# Interface mutations in a minibinder against a Rhodobacterales response regulator

The starting design is a helical, 93-residue minibinder modelled against a response regulator from Rhodobacterales. All structures and binding effects described here are computed rather than measured.

Target sequence: MKDRAVLCLDDEVLVAIDMADMLSENGFSDVSTAFTLRSAAELLERKEIGLAILDVNLGHGETSFEIARRVEEAGGTVVFASGYGAAQLPEEFRGNTILSKPIHERALTAALDRLE

Starting design: KLFRFLKKLRNSSKDKEFRFFLKDFERIFRRFLRRLRRGRIPFEDNLSPEDLFEAVRRHVRKFNKFLRERFGIEPDGDFARNFYEEFRELLRR

Folding the sequences together gives this model.
Amino acid sequence: MKDRAVLCLDDEVLVAIDMADMLSENGFSDVSTAFTLRSAAELLERKEIGLAILDVNLGHGETSFEIARRVEEAGGTVVFASGYGAAQLPEEFRGNTILSKPIHERALTAALDRLE
Amino acid sequence: KLFRFLKKLRNSSKDKEFRFFLKDFERIFRRFLRRLRRGRIPFEDNLSPEDLFEAVRRHVRKFNKFLRERFGIEPDGDFARNFYEEFRELLRR
Repeated sequence: MKDRAVLCLDDEVLVAIDMADMLSENGFSDVSTAFTLRSAAELLERKEIGLAILDVNLGHGETSFEIARRVEEAGGTVVFASGYGAAQLPEEFRGNTILSKPIHERALTAALDRLE
Repeated sequence: KLFRFLKKLRNSSKDKEFRFFLKDFERIFRRFLRRLRRGRIPFEDNLSPEDLFEAVRRHVRKFNKFLRERFGIEPDGDFARNFYEEFRELLRR
């Protein structure tokens, strides 16, 4: 099993918890959730994140792209989640995996397998 | 009562995509409730009872919007009320 620290970022508390539970069920032992950009940024100051599952839109016009950059600059992997499949990612993230919400366990598992 | 209501809604349609969507909504909500009952809500955001109630309200609003836009179903006003009543009972514990 991977001992990677994982961040699940989504402004919908219930969705973030669901994702964290699915990751734990897939053998990740260190899964953290954040519900705002501020709390995600604070977590990154304390912990090196190897995998981040980031909702693209966090409400109020905010996106997760700054957090994504920080995770990737530190050597981590970013997977995006989108509620409507037409999320437009900046050019720097065109190659990143995007999962359509609601994320099913089978889709998460497939995405994780491709990252190995 | 909450899951009985979701079961009734699910049985009102034979559309496989609709039924699958409702199962996901139920899974997400059950996991949230399980964490709430065990006091395992994430520490990083320091959620108050009012924050948790608002999180549920937001989830229900997004659920209703998704039903309308993806399946053309206009949500029943009783649906939201039933959710909030069940949630309030759980918070009293």

Helix 2 of the binder lies along a target helix that is both hydrophobic and acidic. Ile28, Phe29 and Phe32 gather around target Leu14, while Arg27, Arg31, Arg34 and Arg35 form salt bridges across target Asp18, Asp21 and Glu25. Phe20 and Asp24 reach the target loop bearing Pro102 and His104. The binder loop after helix 2 rests on target Phe35, and helix 3 meets target Asp11 through Leu14.

Residues belong to the binder unless marked as the target's. Each mutant is made from, and compared with, the parent, meaning the best design so far.

## The connecting loop and its flanking helices

With glutamine in place of Asp45 and tyrosine in place of Glu69, predicted binding is essentially unchanged. Gln45 still touches target Phe35 but loses the hydrogen bonds to that residue's backbone and to target Ser39. On helix 3, Tyr69 gains a contact with target Tyr84. Loss and gain may cancel, and the parent stays.

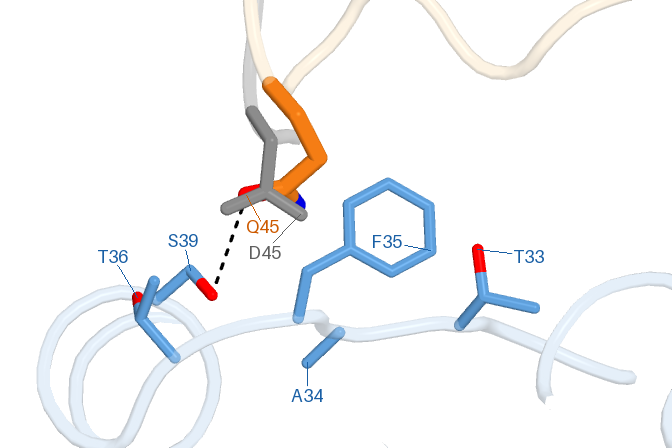
Glutamine in place of Asp45 near target Phe35 and Ser39, with the old side chain gray, the new one orange and target residues blue. These views use one predicted model apiece and draw its polar contacts as dashes; the text counts only contacts that most of the models share.

If we introduce leucine in place of Glu44, lysine in place of Asp45 and histidine in place of Lys62, we expect looser binding. The mutant cannot be placed reliably on the target. Reversing the charge at position 45 may disrupt its hydrogen bonds, and histidine may not sustain Lys62's salt bridge to target Glu12.

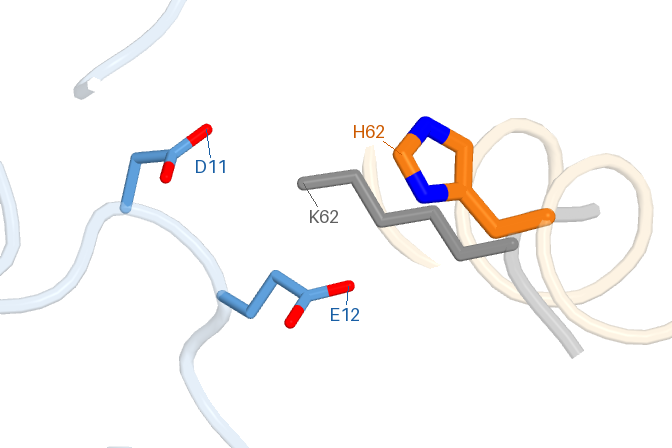
Histidine in place of Lys62, overlaid on the parent's pose beside target Asp11 and Glu12.

Our model estimates that lysine in place of Arg34, with methionine in place of both Asp45 and His59, leaves binding about the same. Position 34 loses its salt bridge to target Asp21. Met45 gives up the hydrogen bonds but lies against target Ala34 and Phe35, and Met59 keeps the contact with target Leu14. Nonpolar packing may offset the polar losses. The mutant is not retained.

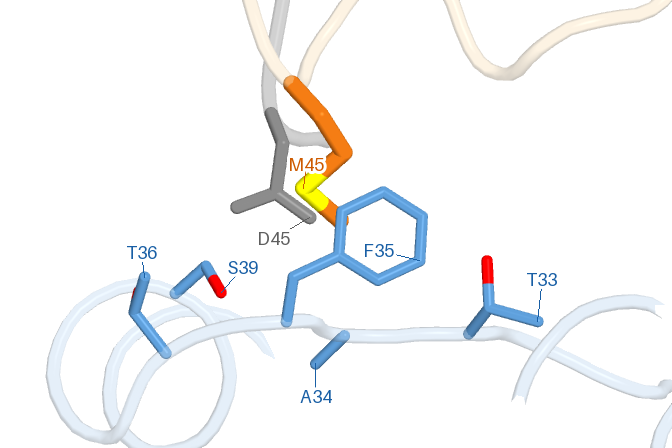
Methionine in place of Asp45, near target Ala34 and Phe35.

Weaker binding is computed for lysine in place of Arg31 with leucine in place of Phe32. No dependable complex emerges. In the parent, Arg31 bridges target Asp18 and Glu25, and Phe32 covers target Leu14 and Ile17. Lysine keeps the charge but lacks arginine's flat, spreading hydrogen-bond group, and leucine offers less surface, so either could be responsible.

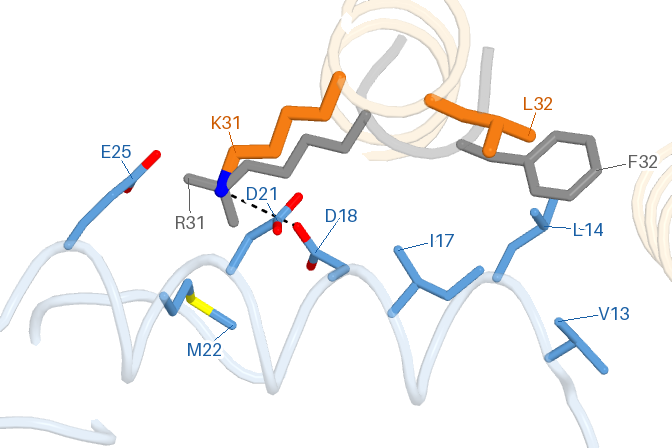
Lysine in place of Arg31 and leucine in place of Phe32, near target Leu14, Ile17, Asp18 and Glu25.

For histidine in place of Arg35, tyrosine in place of Pro42 and methionine in place of Arg58, the prediction is weakened binding. The new arrangement is uncertain. At risk are Arg35's salt bridge to target Asp21, Pro42's fit against target Ile17 and Thr33, and Arg58's hydrogen bond to the backbone of target Asp11.

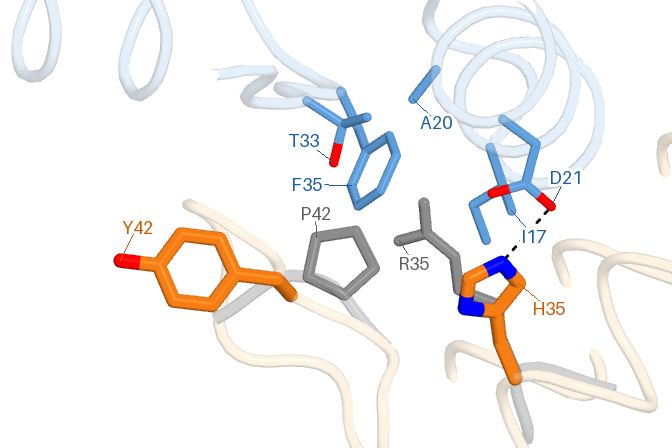
Tyrosine in place of Pro42 and histidine in place of Arg35, near target Ile17, Asp21 and Thr33.

## The hydrophobic patch and its margins

If we introduce isoleucine in place of Asp24 and phenylalanine in place of His59, we expect tighter binding. Ile24 forgoes a hydrogen bond to target His104 and packs against both that ring and target Pro102. Phe59 extends its position's coverage from target Leu14 to Val15, and Phe21 now reaches target Pro102. Both mutations plausibly suit exposed nonpolar surface, though their contributions cannot be separated. This mutant becomes the parent.

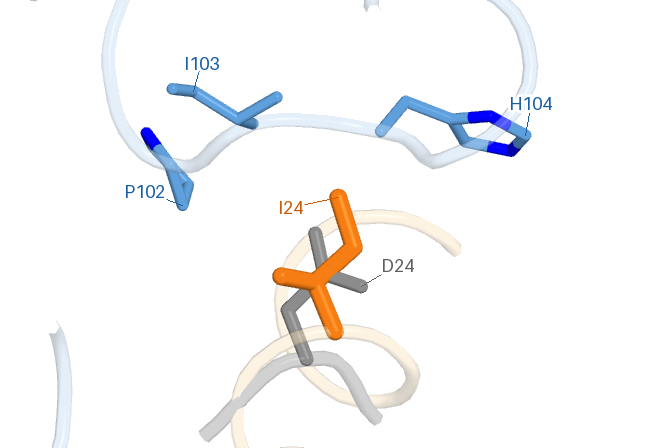
Isoleucine in place of Asp24, beside target Pro102 and His104.

Our model estimates that leucine in place of both Phe21 and Ile28, with valine in place of Phe32, greatly diminishes binding. The mutant finds no clear position. The original helix 2 side chains cover target Pro102, Leu14, Ile17 and Asp18. Every replacement is still hydrophobic, which suggests that size and shape matter too.

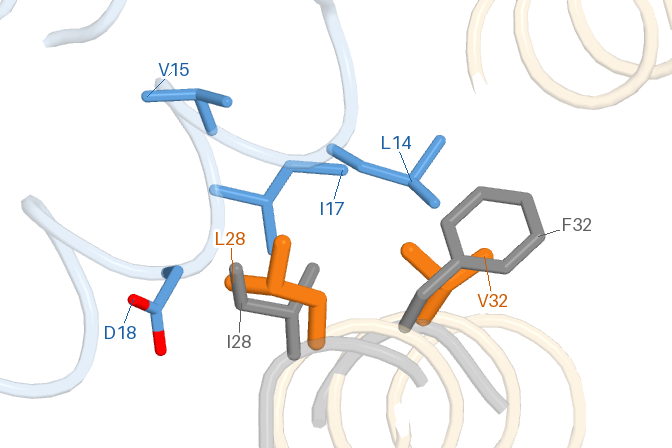
Leucine in place of Ile28 and valine in place of Phe32, near target Leu14, Ile17 and Asp18.

Much weaker binding is computed for proline in place of Glu44 with alanine in place of Val56. In the parent, Glu44 only grazes target Ser32 and Thr33, as Val56 does target Leu14, and the mutant's placement is unresolved. These contacts do not explain the loss, although proline might distort the loop.

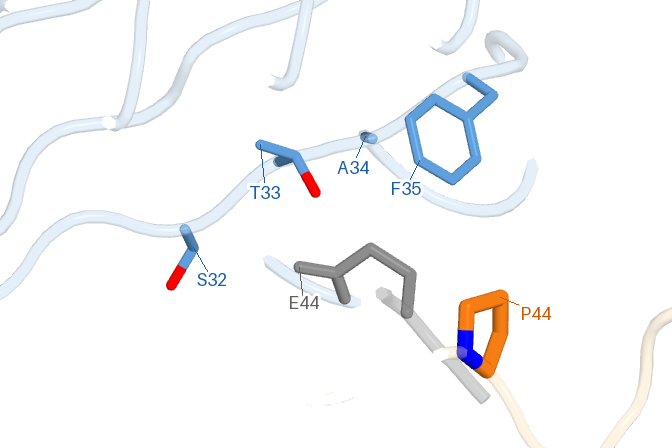
Proline in place of Glu44, overlaid on the parent's pose near target Ser32 and Thr33.

## The acidic stripe and neighboring positions

With histidine in place of Arg34 and leucine in place of Arg35, predicted binding is weakened. Both salt bridges to target Asp21 disappear. His34 makes no lasting contact, and Leu35 only brushes target Ile17, where arginine packed. The earlier Lys34 mutant tolerates losing one bridge, so Arg35, or at least some positive charge here, may matter.

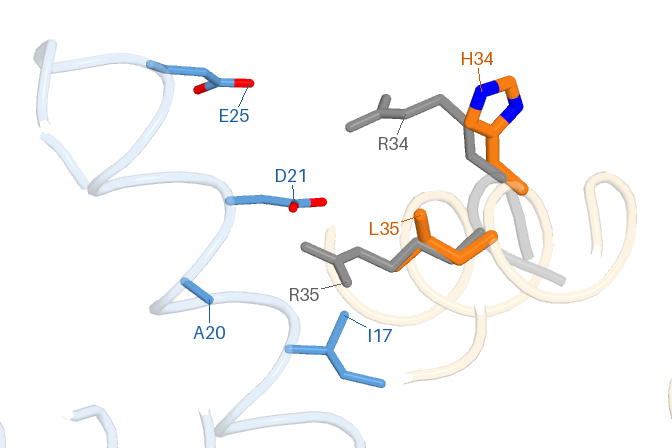
Histidine in place of Arg34 and leucine in place of Arg35, near target Ile17 and Asp21.

If we introduce threonine in place of Phe21, tryptophan in place of Arg31 and valine in place of Ala55, we expect far looser binding. The complex is poorly defined. Bulky tryptophan cannot reproduce the salt bridges to target Asp18 and Glu25, threonine may fall short of target Pro102, and valine may crowd target Val13.

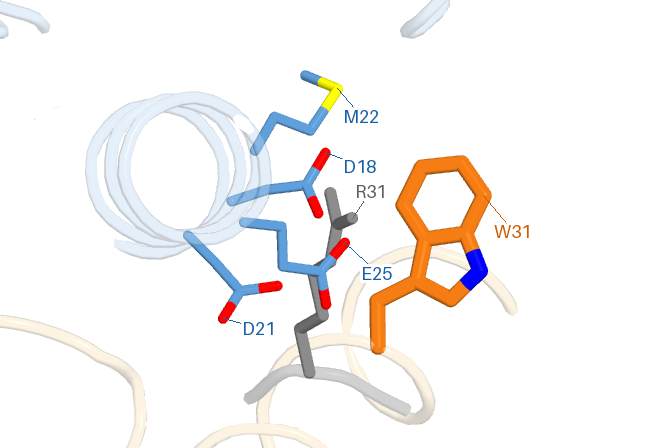
Tryptophan in place of Arg31, near target Asp18, Asp21, Met22 and Glu25.

Our model estimates that methionine in place of Ile24, leucine in place of Ala55 and alanine in place of Arg58 sharply diminish binding. No new contacts can be assigned. In the parent, Ile24 rests on target Pro102 and His104, while Arg58 scarcely reaches target Glu12. Enlarging Ala55 against target Val13 is again a suspect, but is not tested alone.

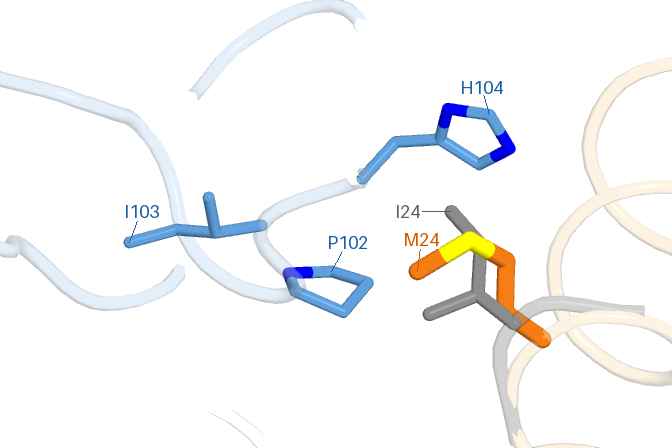
Methionine in place of Ile24, beside target Pro102 and His104.

Much weaker binding is computed for glutamine in place of Phe21 with arginine in place of Phe32. The mutant has no reliable docked arrangement. It removes the rings lying on target Pro102, Leu14 and Ile17, and burying arginine's charge against the latter two is probably costly.

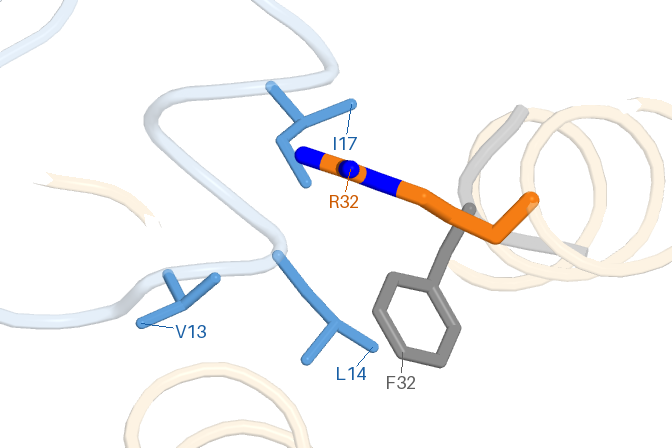
Arginine in place of Phe32, overlaid on the parent's pose near target Leu14 and Ile17.

For histidine in place of Arg31 alone, the prediction is improved binding. His31 exchanges the salt bridges to target Asp18 and Glu25 for hydrogen bonds and still packs against target Asp18 and Asp21, though no longer Met22. A compact polar ring may satisfy both acids with less loss of flexibility, and less repulsion from neighboring arginines. This mutant becomes the parent.

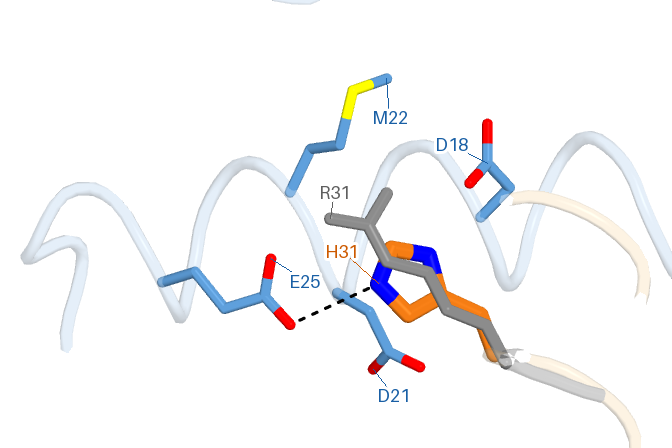
Histidine in place of Arg31, near target Asp18, Asp21 and Glu25.

## The central contacts of helices 2 and 3

If we introduce phenylalanine in place of Ile28, we expect far looser binding. Ile28 sits against target Leu14 and Asp18, and this single mutation leaves the binder without a well-defined position. The space probably cannot accommodate an aromatic ring.

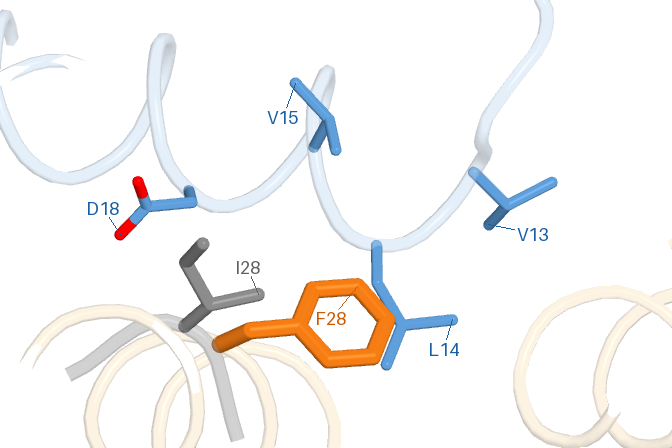
Phenylalanine in place of Ile28, overlaid on the parent's pose near target Leu14 and Asp18.

Our model estimates that phenylalanine in place of Arg27 with asparagine in place of Phe59 greatly diminishes binding. The resulting geometry is uncertain. Arg27 links two target segments, pairing with Asp18, lying on Met22 and hydrogen-bonding to the Ile103 backbone. Phenylalanine can make neither polar interaction, and small, polar asparagine likely covers target Leu14 and Val15 poorly.

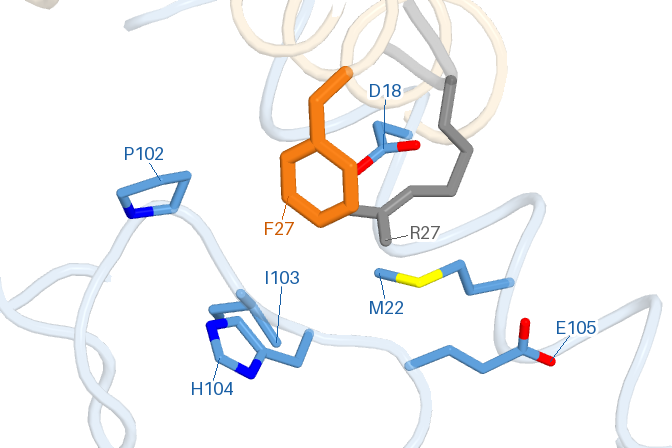
Phenylalanine in place of Arg27, overlaid on the parent's pose near target Asp18, Met22 and Ile103.

Much weaker binding is computed for glutamine in place of Arg35 with methionine in place of Phe59. Again no clear complex emerges. Glutamine lacks the charge that pairs with target Asp21. Methionine, tolerated earlier as a replacement for His59, may not match phenylalanine's coverage of target Leu14 and Val15.

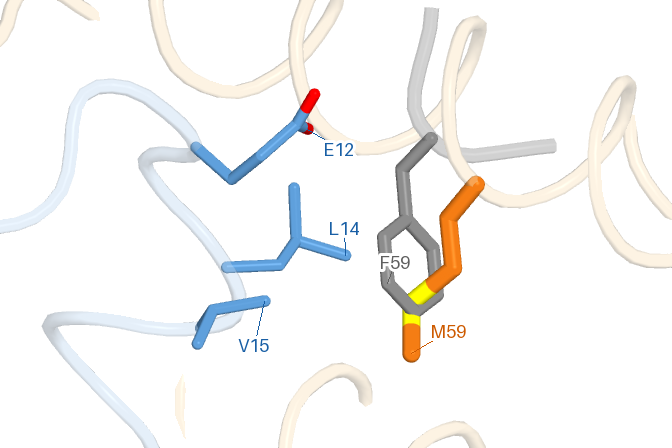
Methionine in place of Phe59, overlaid on the parent's pose near target Leu14 and Val15.

## The rim and outlying positions

With tyrosine in place of Phe5, glutamate in place of Phe20 and alanine in place of Val56, predicted binding is improved. Position 5, on helix 1, stays off the target, position 56 still skims target Leu14, and Glu20 keeps the contact with target His104. Lys62 loses its packing against target Glu12. Glutamate may suit an exposed site beside histidine, but the contacts do not account for the gain. The tolerance of Ala56 here points to Pro44 in the earlier loss. All three mutations carry forward.

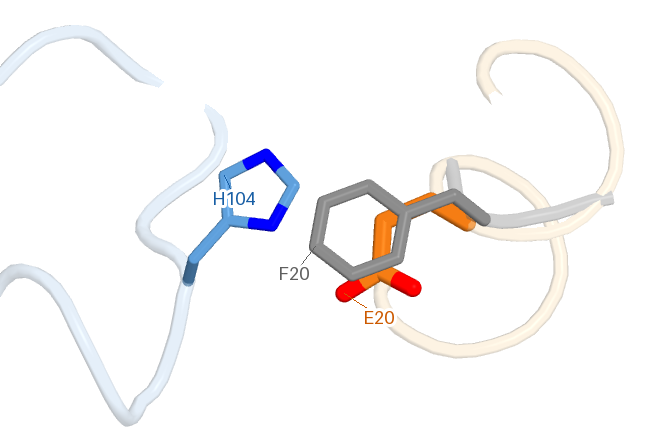
Glutamate in place of Phe20, beside target His104.

If we introduce glutamine in place of Asp51 and valine in place of Phe87, we expect tighter binding. These positions, on helices 3 and 4, have no persistent target contact before or after. Glu44 newly packs against target Leu43, so the effect may be indirect, perhaps through a shift of the loop. Both mutations are kept.

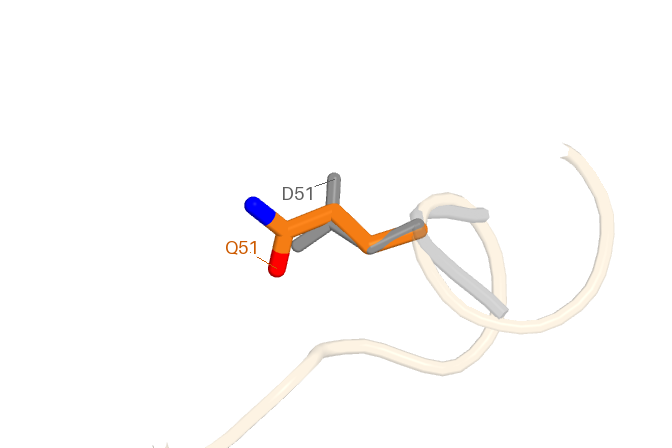
Glutamine in place of Asp51, with no target residue near enough to draw.

## The assembled interface

This last mutant is the best design overall, with predicted binding far better than the starting design's. It carries Tyr5, Glu20, Ile24, His31, Gln51, Ala56, Phe59 and Val87, and its modelled interface is well defined.

Final design: KLFRYLKKLRNSSKDKEFREFLKIFERIFRHFLRRLRRGRIPFEDNLSPEQLFEAARRFVRKFNKFLRERFGIEPDGDFARNFYEEVRELLRR

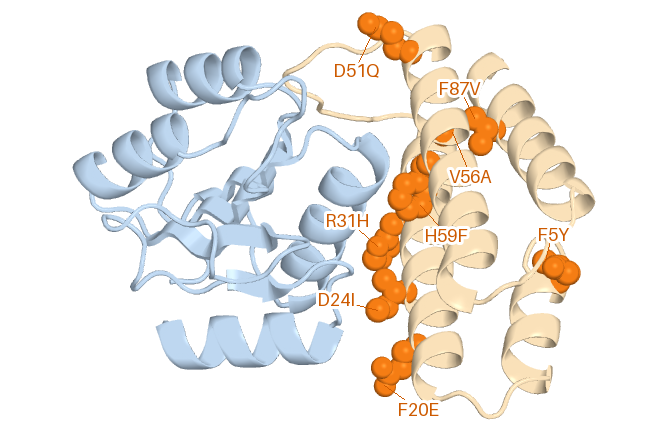
The final complex, with the target pale blue, the binder pale orange and side chains that differ from the start as orange spheres.

The predictions favor a closely fitted hydrophobic cover over target Val13, Leu14, Val15 and Ile17, with isoleucine at 28, phenylalanine at 32 and 59, and probably a small residue at 55. Nonpolar Ile24 extends the packing to target Pro102 and His104. Along target Asp18, Asp21 and Glu25, they favor arginine at 27, 35 and perhaps 34, with a hydrogen-bonding histidine at 31. In the loop, Phe43, Asp45 and Leu47 surround target Phe35, Asp45 hydrogen-bonds to target Thr36 and Ser39, and Glu44 pairs with target Arg46.

The clearest change to avoid is phenylalanine at 28. On the less direct evidence of combined mutations, the predictions also disfavor shrinking or charging Phe32, enlarging Ala55, removing the positive charge at 27 or 35, and placing proline at 44.